User: The target is the bacterial flagellar protein FlgN: MNILVEVSLGELVDKISILRLKMIHIKDPSKVKAATKEENILYGSLKALNLENIEDHLEKLQKINAKLWKIEDDIRLKEKAKAFDDEFIKLARSVYVVNDERFKAKDSVNQAFGSNIVEVKSYEDYS

The starting binder is: GPEEDLLRQISSTRSPYAKAALLAIFLMENKGMSAKTAYAAAKAAFLPGKASPENFKFLKKAFPGLSDEEIKKMLKSN

The two are predicted to dock like this:
């Protein structure tokens, strides 16, 4: 059973980019099959909108999410080794920085194509 | 403010290890905690042994501007 929910375009592109990274990195065939099925459905929906330059936005978000994937992996390794050193602190700050890049990239999609639903920022950056 | 930014960052992060790292950095930089104490508290919030009354009470004291619901949302492991 599938349901229809309204999400921002930026959120849709972000989710597709994450699913593609799962297809690249996950070794379990059943998990890859599930990710591939979901990606096909979501990308089919995105493609039907016929949006100019959408592939450039998708590529950008995929690169950003690939950075997050590596950072999160490295944090797990630091925890496993119980190595809470300056490198751990640098990794933790990188999560914050790269997530900010991700929010801006999602917002760029929403602004470029006039999404009716946008992610609310936690602070104002003007005044 | 900085606390709202932290909540947004944590809610957007799926790895409990990365959630713990975000909270630890915030506690060090904004609440004056040592790295050792900050990470111990952050691990208790997001890793095995999660969501105890002691963790909730600690976070209420550390984040007096957050509601109980916001702290409970921070402590969820999703």
């Amino acid at each position: 059973m599938n349901i229809l929910v309204e999400v921002s375009l930026g959120e849709l592109v972000d989710k597709i980019s994450i699913l593609r990274l799962k297809m690249i990195h996950i070794k379990d065939p059943s998990k890859v099959k599930a990710a591939t099925k979901e990606e096909n459905i979501l990308y089919g929906s995105l493609k039907a909108l016929n949006l100019e330059n959408i592939e450039d936005h998708l590529e950008k978000l995929q690169k950003i999410n690939a950075k997050l994937w590596k950072i999160e992996d490295d944090i797990r390794l630091k925890e496993k080794a119980k190595a809470f050193d300056d490198e751990f602190i640098k990794l933790a700050r990188s999560v914050y920085v790269v997530n900010d890049e991700r929010f801006k990239a999602k917002d760029s999609v929403n602004q470029a194509f006039g999404s009716n639903i946008v992610e609310v920022k936690s602070y104002e950056d003007y005044s | 403010g900085p606390e709202e930014d932290l909540l947004r960052q944590i809610s957007s992060t799926r790895s409990p290890y990365a959630k713990a790292a975000l909270l630890a950095i915030f506690l060090m930089e904004n609440k004056g905690m040592s790295a050792k104490t900050a990470y111990a508290a952050a691990k208790a919030a997001f890793l095995p042994g999660k969501a105890s009354p002691e963790n909730f009470k600690f976070l209420k004291k550390a984040f007096p501007g957050l509601s109980d619901e916001e702290i409970k949302k921070m402590l969820k492991s999703n």

Expert: All structures and outcomes here come from computational prediction, with no experimental check.

User: The first trial makes S12Y and Y17W in the binder. Ser12 meets target Phe103 and hydrogen-bonds to Arg102 through its backbone; Tyr17 lies against Ile75, Arg76 and Glu79. What happens?

Expert: The predicted effect is negative. Tyr12 adds target Asn99, but Trp17 loses Ile75, and binder Arg8 leaves Phe103. Either larger ring may fit poorly.

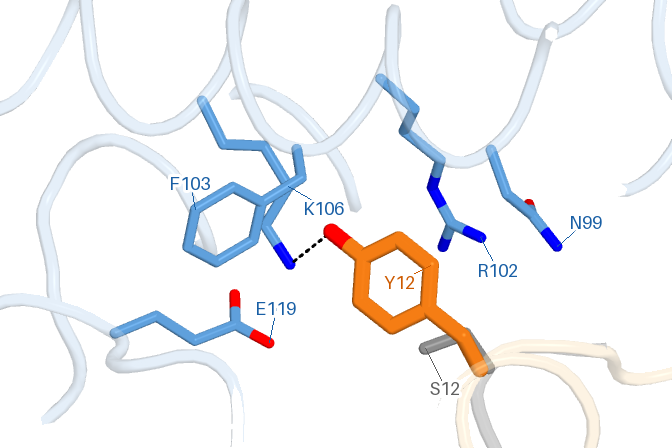
S12Y beside target Asn99, Arg102 and Phe103, with the old side chain gray, the new one orange and target residues blue. Throughout, dashed lines are the polar contacts of just the one model drawn; the description keeps to bonds found in a majority of the models.

User: What about S12A with Y39F? Tyr39 hydrogen-bonds to target Glu79 and rests against Phe84 and Phe88.

Expert: The predicted effect is neutral. Ala12 preserves serine's contacts, while Phe39 retains only target Phe88. Neither hydroxyl seems essential.

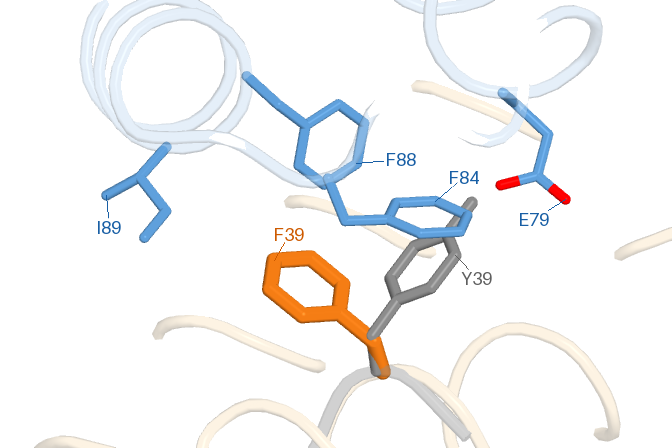
Y39F with target Glu79, Phe84 and Phe88.

User: And R14Y with Y39H? Arg14, in a loop, sits near the like-charged target Lys22.

Expert: Little change is predicted. Tyr14 grazes target Glu72, and His39 keeps the Glu79 hydrogen bond and both phenylalanines. Removing the possible repulsion brings no evident gain.

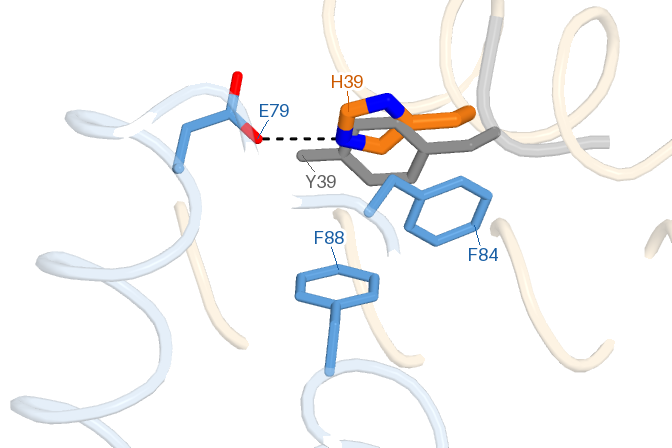
Y39H with target Glu79, Phe84 and Phe88.

User: E4R with Y39L? Glu4 has no lasting target contact.

Expert: The predicted effect is again neutral. Arg4 finds no partner, and Leu39 still meets target Phe84 and Phe88, suggesting that this patch accepts nonaromatic side chains too.

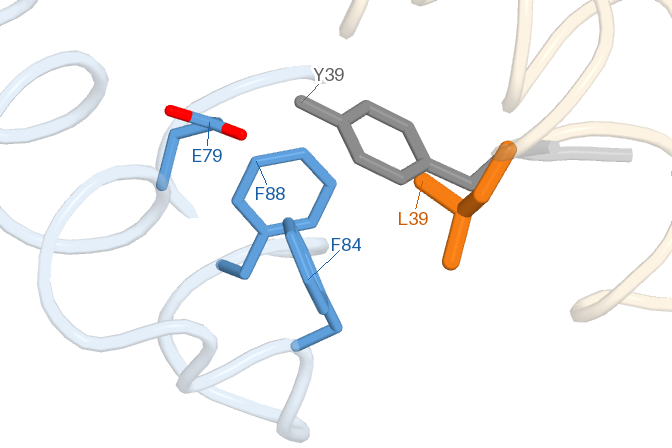
Y39L with target Glu79, Phe84 and Phe88.

User: A18E with K43Y? Ala18 sits against target Glu72, and Lys43 forms a salt bridge with Glu79.

Expert: This pair is predicted to destabilize the complex, and the binder cannot be placed reliably. Putting an acid beside target Glu72 or removing the salt bridge could be responsible.

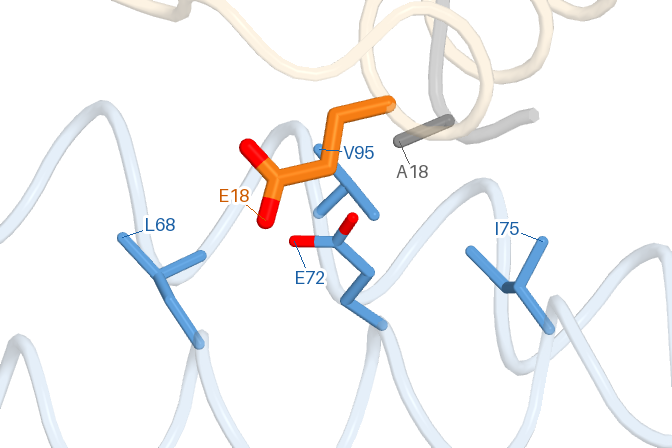
A18E with target Leu68, Glu72, Ile75 and Val95.

User: D5L with Y17D? Asp5 only brushes target Tyr96 and Tyr123, while Tyr17 covers Ile75, Arg76 and Glu79.

Expert: The predicted effect is negative. Leu5 nestles against target Tyr96, Tyr123 and Tyr126, and Asp17 forms a salt bridge with Arg76. These gains may not repay the lost nonpolar cover over Ile75.

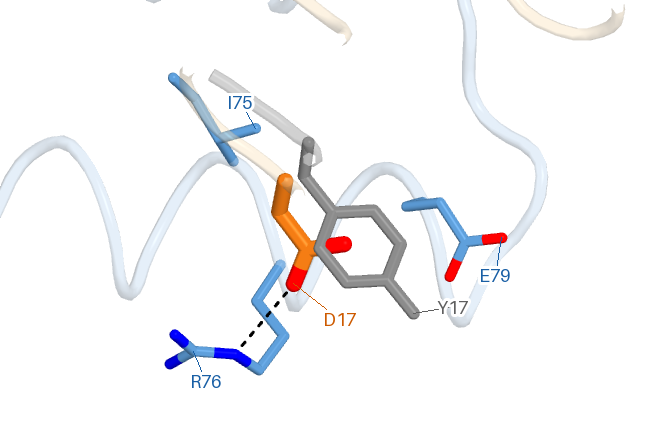
Y17D with target Ile75, Arg76 and Glu79.

User: R8D with Q9L? Arg8 leans on target Phe103; Gln9 hydrogen-bonds to Asn99 and the Tyr96 backbone.

Expert: Together they are predicted to destabilize the complex. Asp8 just skims target Val120. Leu9 stays against Tyr96 and Asn99, but its side chain cannot hydrogen-bond, and binder Thr13 also loses its bond to Asn99. Dismantling this polar network probably hurts.

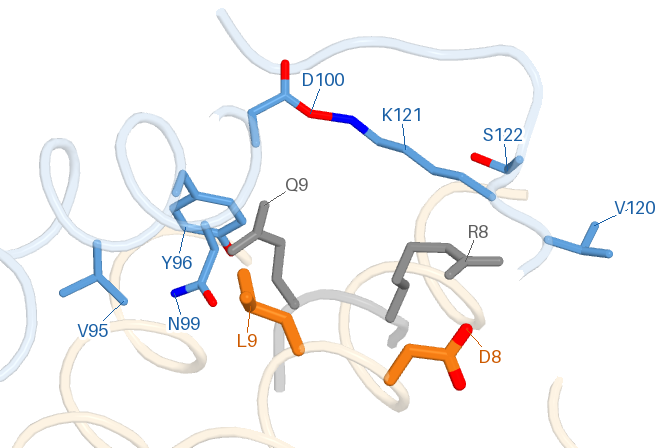
R8D and Q9L with target Tyr96, Asn99, Asp100 and Val120.

User: Does R8E with Q9L, replacing the same two residues, differ?

Expert: Its predicted effect is also negative. Glu8 hardly reaches target Lys121, and the same hydrogen bonds disappear, so the longer acid offers no rescue.

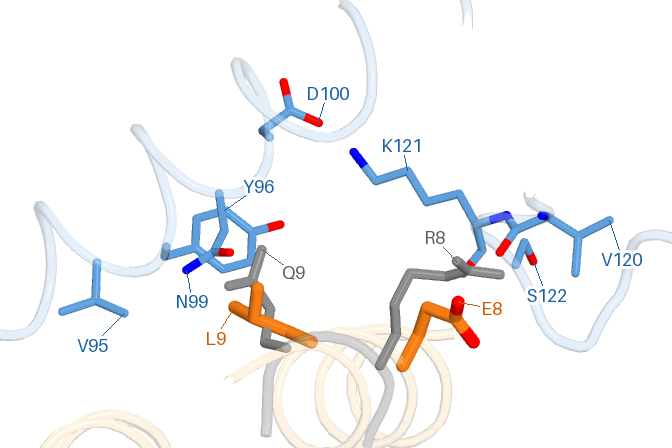
R8E and Q9L with target Tyr96, Asn99, Asp100 and Lys121.

User: What about R14A alone, removing the charge near target Lys22?

Expert: It is predicted to destabilize the complex, and no dependable binding arrangement emerges. The contacts do not explain why.

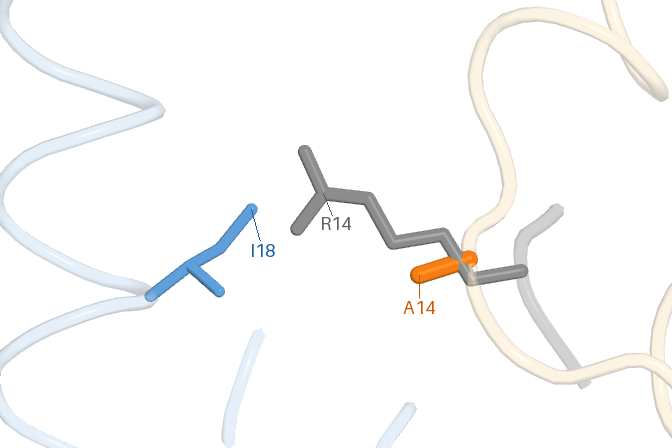
R14A with target Ile18.

User: Y17L with A45I? Tyr17 touches target Ile75, Arg76 and Glu79; Ala45 has no steady partner there.

Expert: The predicted effect is positive, and this becomes the parent sequence. Leu17 meets target Arg76 and Glu79, Ile45 stays off the interface, and binder Gln9 gains a hydrogen bond to Asp100, though it also did so in neutral trials. Leucine may fit better, or isoleucine may support the binder's fold.

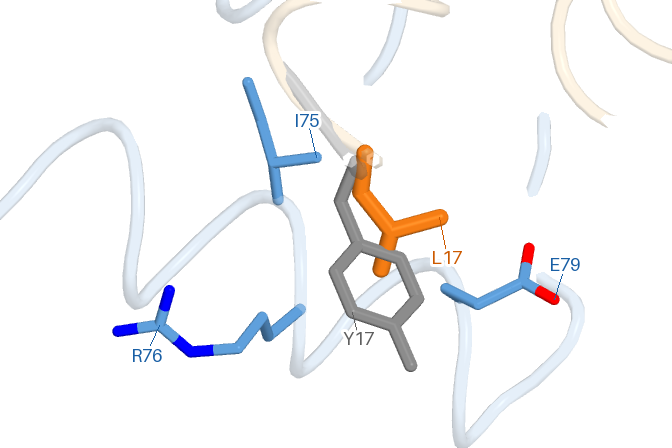
Y17L with target Ile75, Arg76 and Glu79.

User: How do R8E and Q9L fare on this parent? Arg8 now has a salt bridge to target Asp100, and Gln9 bonds to Tyr96, Asn99 and Asp100.

Expert: They are predicted to destabilize the complex severely, leaving its arrangement uncertain. Reversing the charge beside target Asp100 while removing glutamine's hydrogen bonds plausibly undoes this anchor.

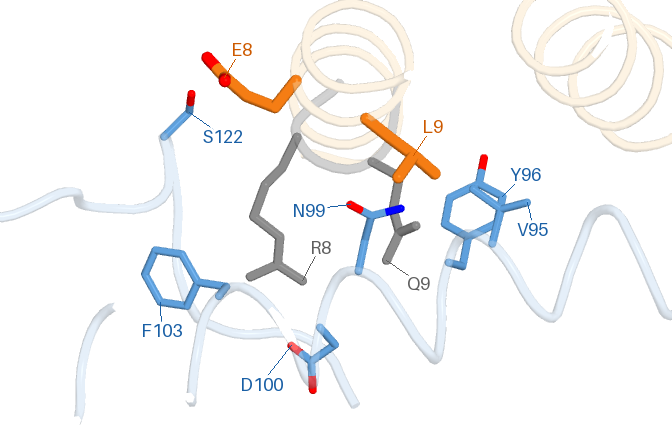
R8E and Q9L with target Tyr96, Asn99, Asp100 and Phe103.

User: T13A with I25V? Thr13 hydrogen-bonds to target Asn99, and Ile25 contacts Ile89 and Ala92.

Expert: These are predicted to stabilize the complex, and both enter the parent sequence. Ala13 grazes target Arg102, while Val25 sits against Ala92 and Arg93. Binder Gln9 trades its Asp100 bond for another to Asn99, and Ser15 gains one to target Glu72. Smaller side chains may let the binder settle differently.

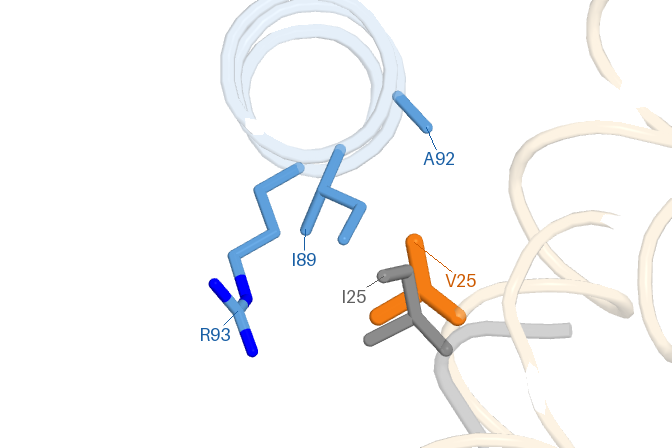
I25V with target Ile89, Ala92 and Arg93.

User: Q9Y with S15F? Gln9 bonds to target Tyr96 and Asn99, and Ser15 to Glu72.

Expert: The predicted effect is strongly negative. Tyr9 lies against target Tyr96, Asn99 and Phe103, and Phe15 against Glu72 and Arg76, but both positions lose their hydrogen bonds. Aromatic bulk seems a poor substitute.

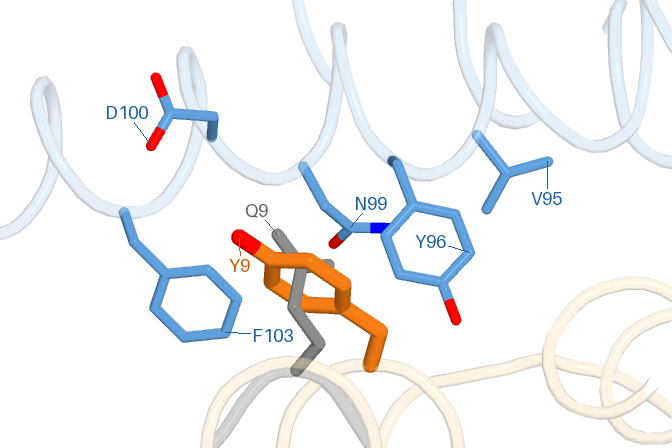
Q9Y with target Tyr96, Asn99 and Phe103.

User: S12R with E29K? Ser12 has its backbone bond to target Arg102, and Glu29 a salt bridge to Arg93.

Expert: Predicted stability is essentially unchanged. Arg12 keeps that bond and adds target Phe103, while Lys29 loses contact. Either the salt bridge is dispensable or the changes cancel.

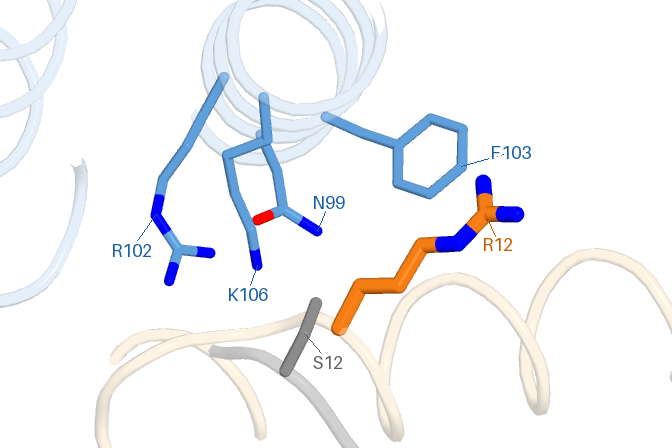
S12R with target Asn99, Arg102, Phe103 and Lys106.

User: S15P with K43R? Ser15 hydrogen-bonds to target Glu72, and Lys43 pairs with Glu79.

Expert: The predicted effect is negative. Arg43 preserves the salt bridge, but Pro15 touches target Glu72 without bonding, and binder Ala35 and Lys36 lose target Ile89 and Phe84. The missing hydroxyl or a stiffer loop may be the cause.

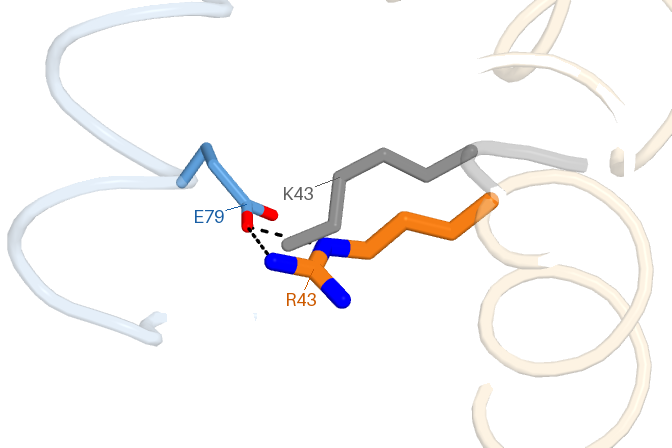
K43R with target Glu79.

User: A13P with L22A? Ala13 brushes target Arg102, and Leu22 covers Val95 and Tyr96.

Expert: The mutations are predicted to destabilize the complex. Pro13 takes over the backbone bond to target Arg102 from binder Ser12, and Ala22 loses target Val95, possibly leaving a hydrophobic gap.

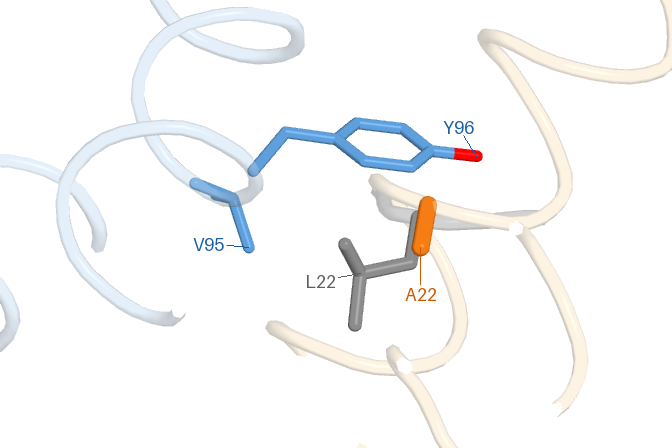
L22A with target Val95 and Tyr96.

User: S12N with R14A? Ser12 bonds to target Arg102 through its backbone; Arg14 now touches Leu68 and pairs with Glu72.

Expert: The predicted effect is positive, giving a new parent sequence. Asn12 keeps its backbone bond, meets target Phe103, and adds hydrogen bonds to Asn99 and Lys106. Ala14 only skims Ile18 and Arg102, while binder Asp5 gains a bond to target Tyr96. Asparagine's amide plausibly suits this polar site, but R14A alone was tried only on the starting binder, so the credit cannot be divided.

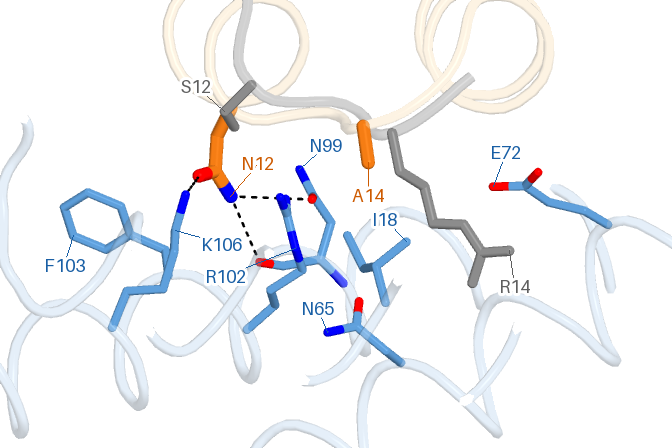
S12N and R14A with target Glu72, Asn99, Arg102, Phe103 and Lys106.

User: And F58A? Phe58, in the binder's fourth helix, makes no steady target contact.

Expert: It is predicted to stabilize the complex and is kept. Ala58 makes no contact either, so the interface offers no explanation; the effect may come through the binder's fold.

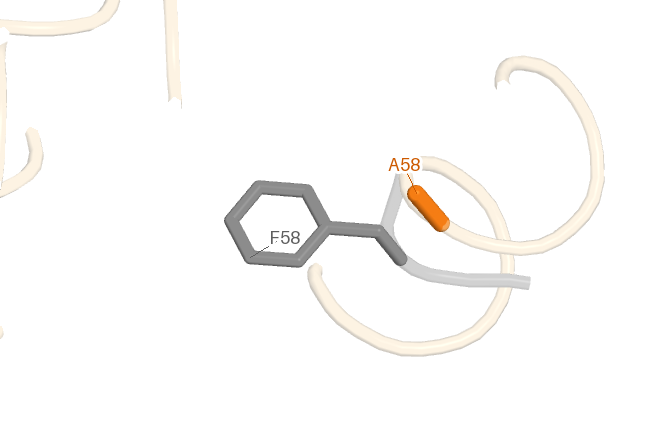
F58A, with the old binder laid onto the new pose and no target residue near enough to draw.

User: Which design is best overall?

Expert: The one carrying S12N, T13A, R14A, Y17L, I25V, A45I and F58A. It is predicted to form a far more stable complex than the starting binder, with a confidently modelled interface.

Its sequence is: GPEEDLLRQISNAASPLAKAALLAVFLMENKGMSAKTAYAAAKAIFLPGKASPENFKALKKAFPGLSDEEIKKMLKSN

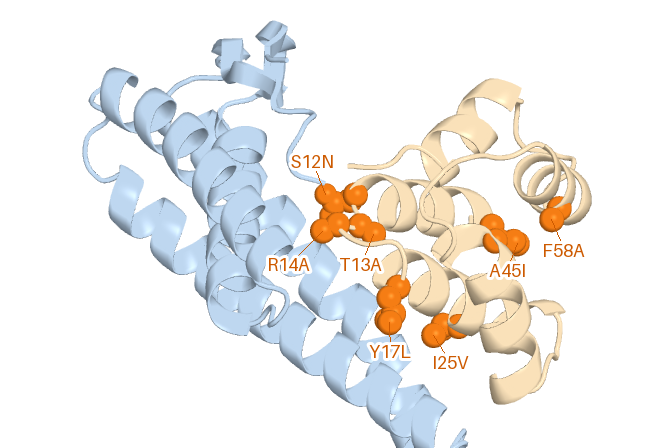
The final complex, with the target pale blue, the binder pale orange and side chains that differ from the start as orange spheres.

User: What does this target want from a binder?

Expert: The predictions favor a polar anchor on the binder's first helix: Asp5, Arg8, Gln9 and Asn12 engaging target Tyr96, Asn99, Asp100 and Lys106. In the following loop, they favor a small hydrogen-bond donor like Ser15 facing target Glu72.

On the second helix, they favor modest hydrophobic side chains: Leu17 by target Ile75 and Arg76, and Ala21, Leu22 and Val25 across target Ala92, Val95 and Tyr96. Binder position 39 tolerates tyrosine, phenylalanine, histidine or leucine near target Phe88, while Lys43 supplies a positive charge for target Glu79.

Most mutations came in pairs, so the cautions are tentative. The predictions disfavor acids at binder positions 8, 17 and 18, leucine or tyrosine at 9, bulky rings at 12 and 15, tryptophan at 17, proline at 13 or 15, and shrinking Leu22.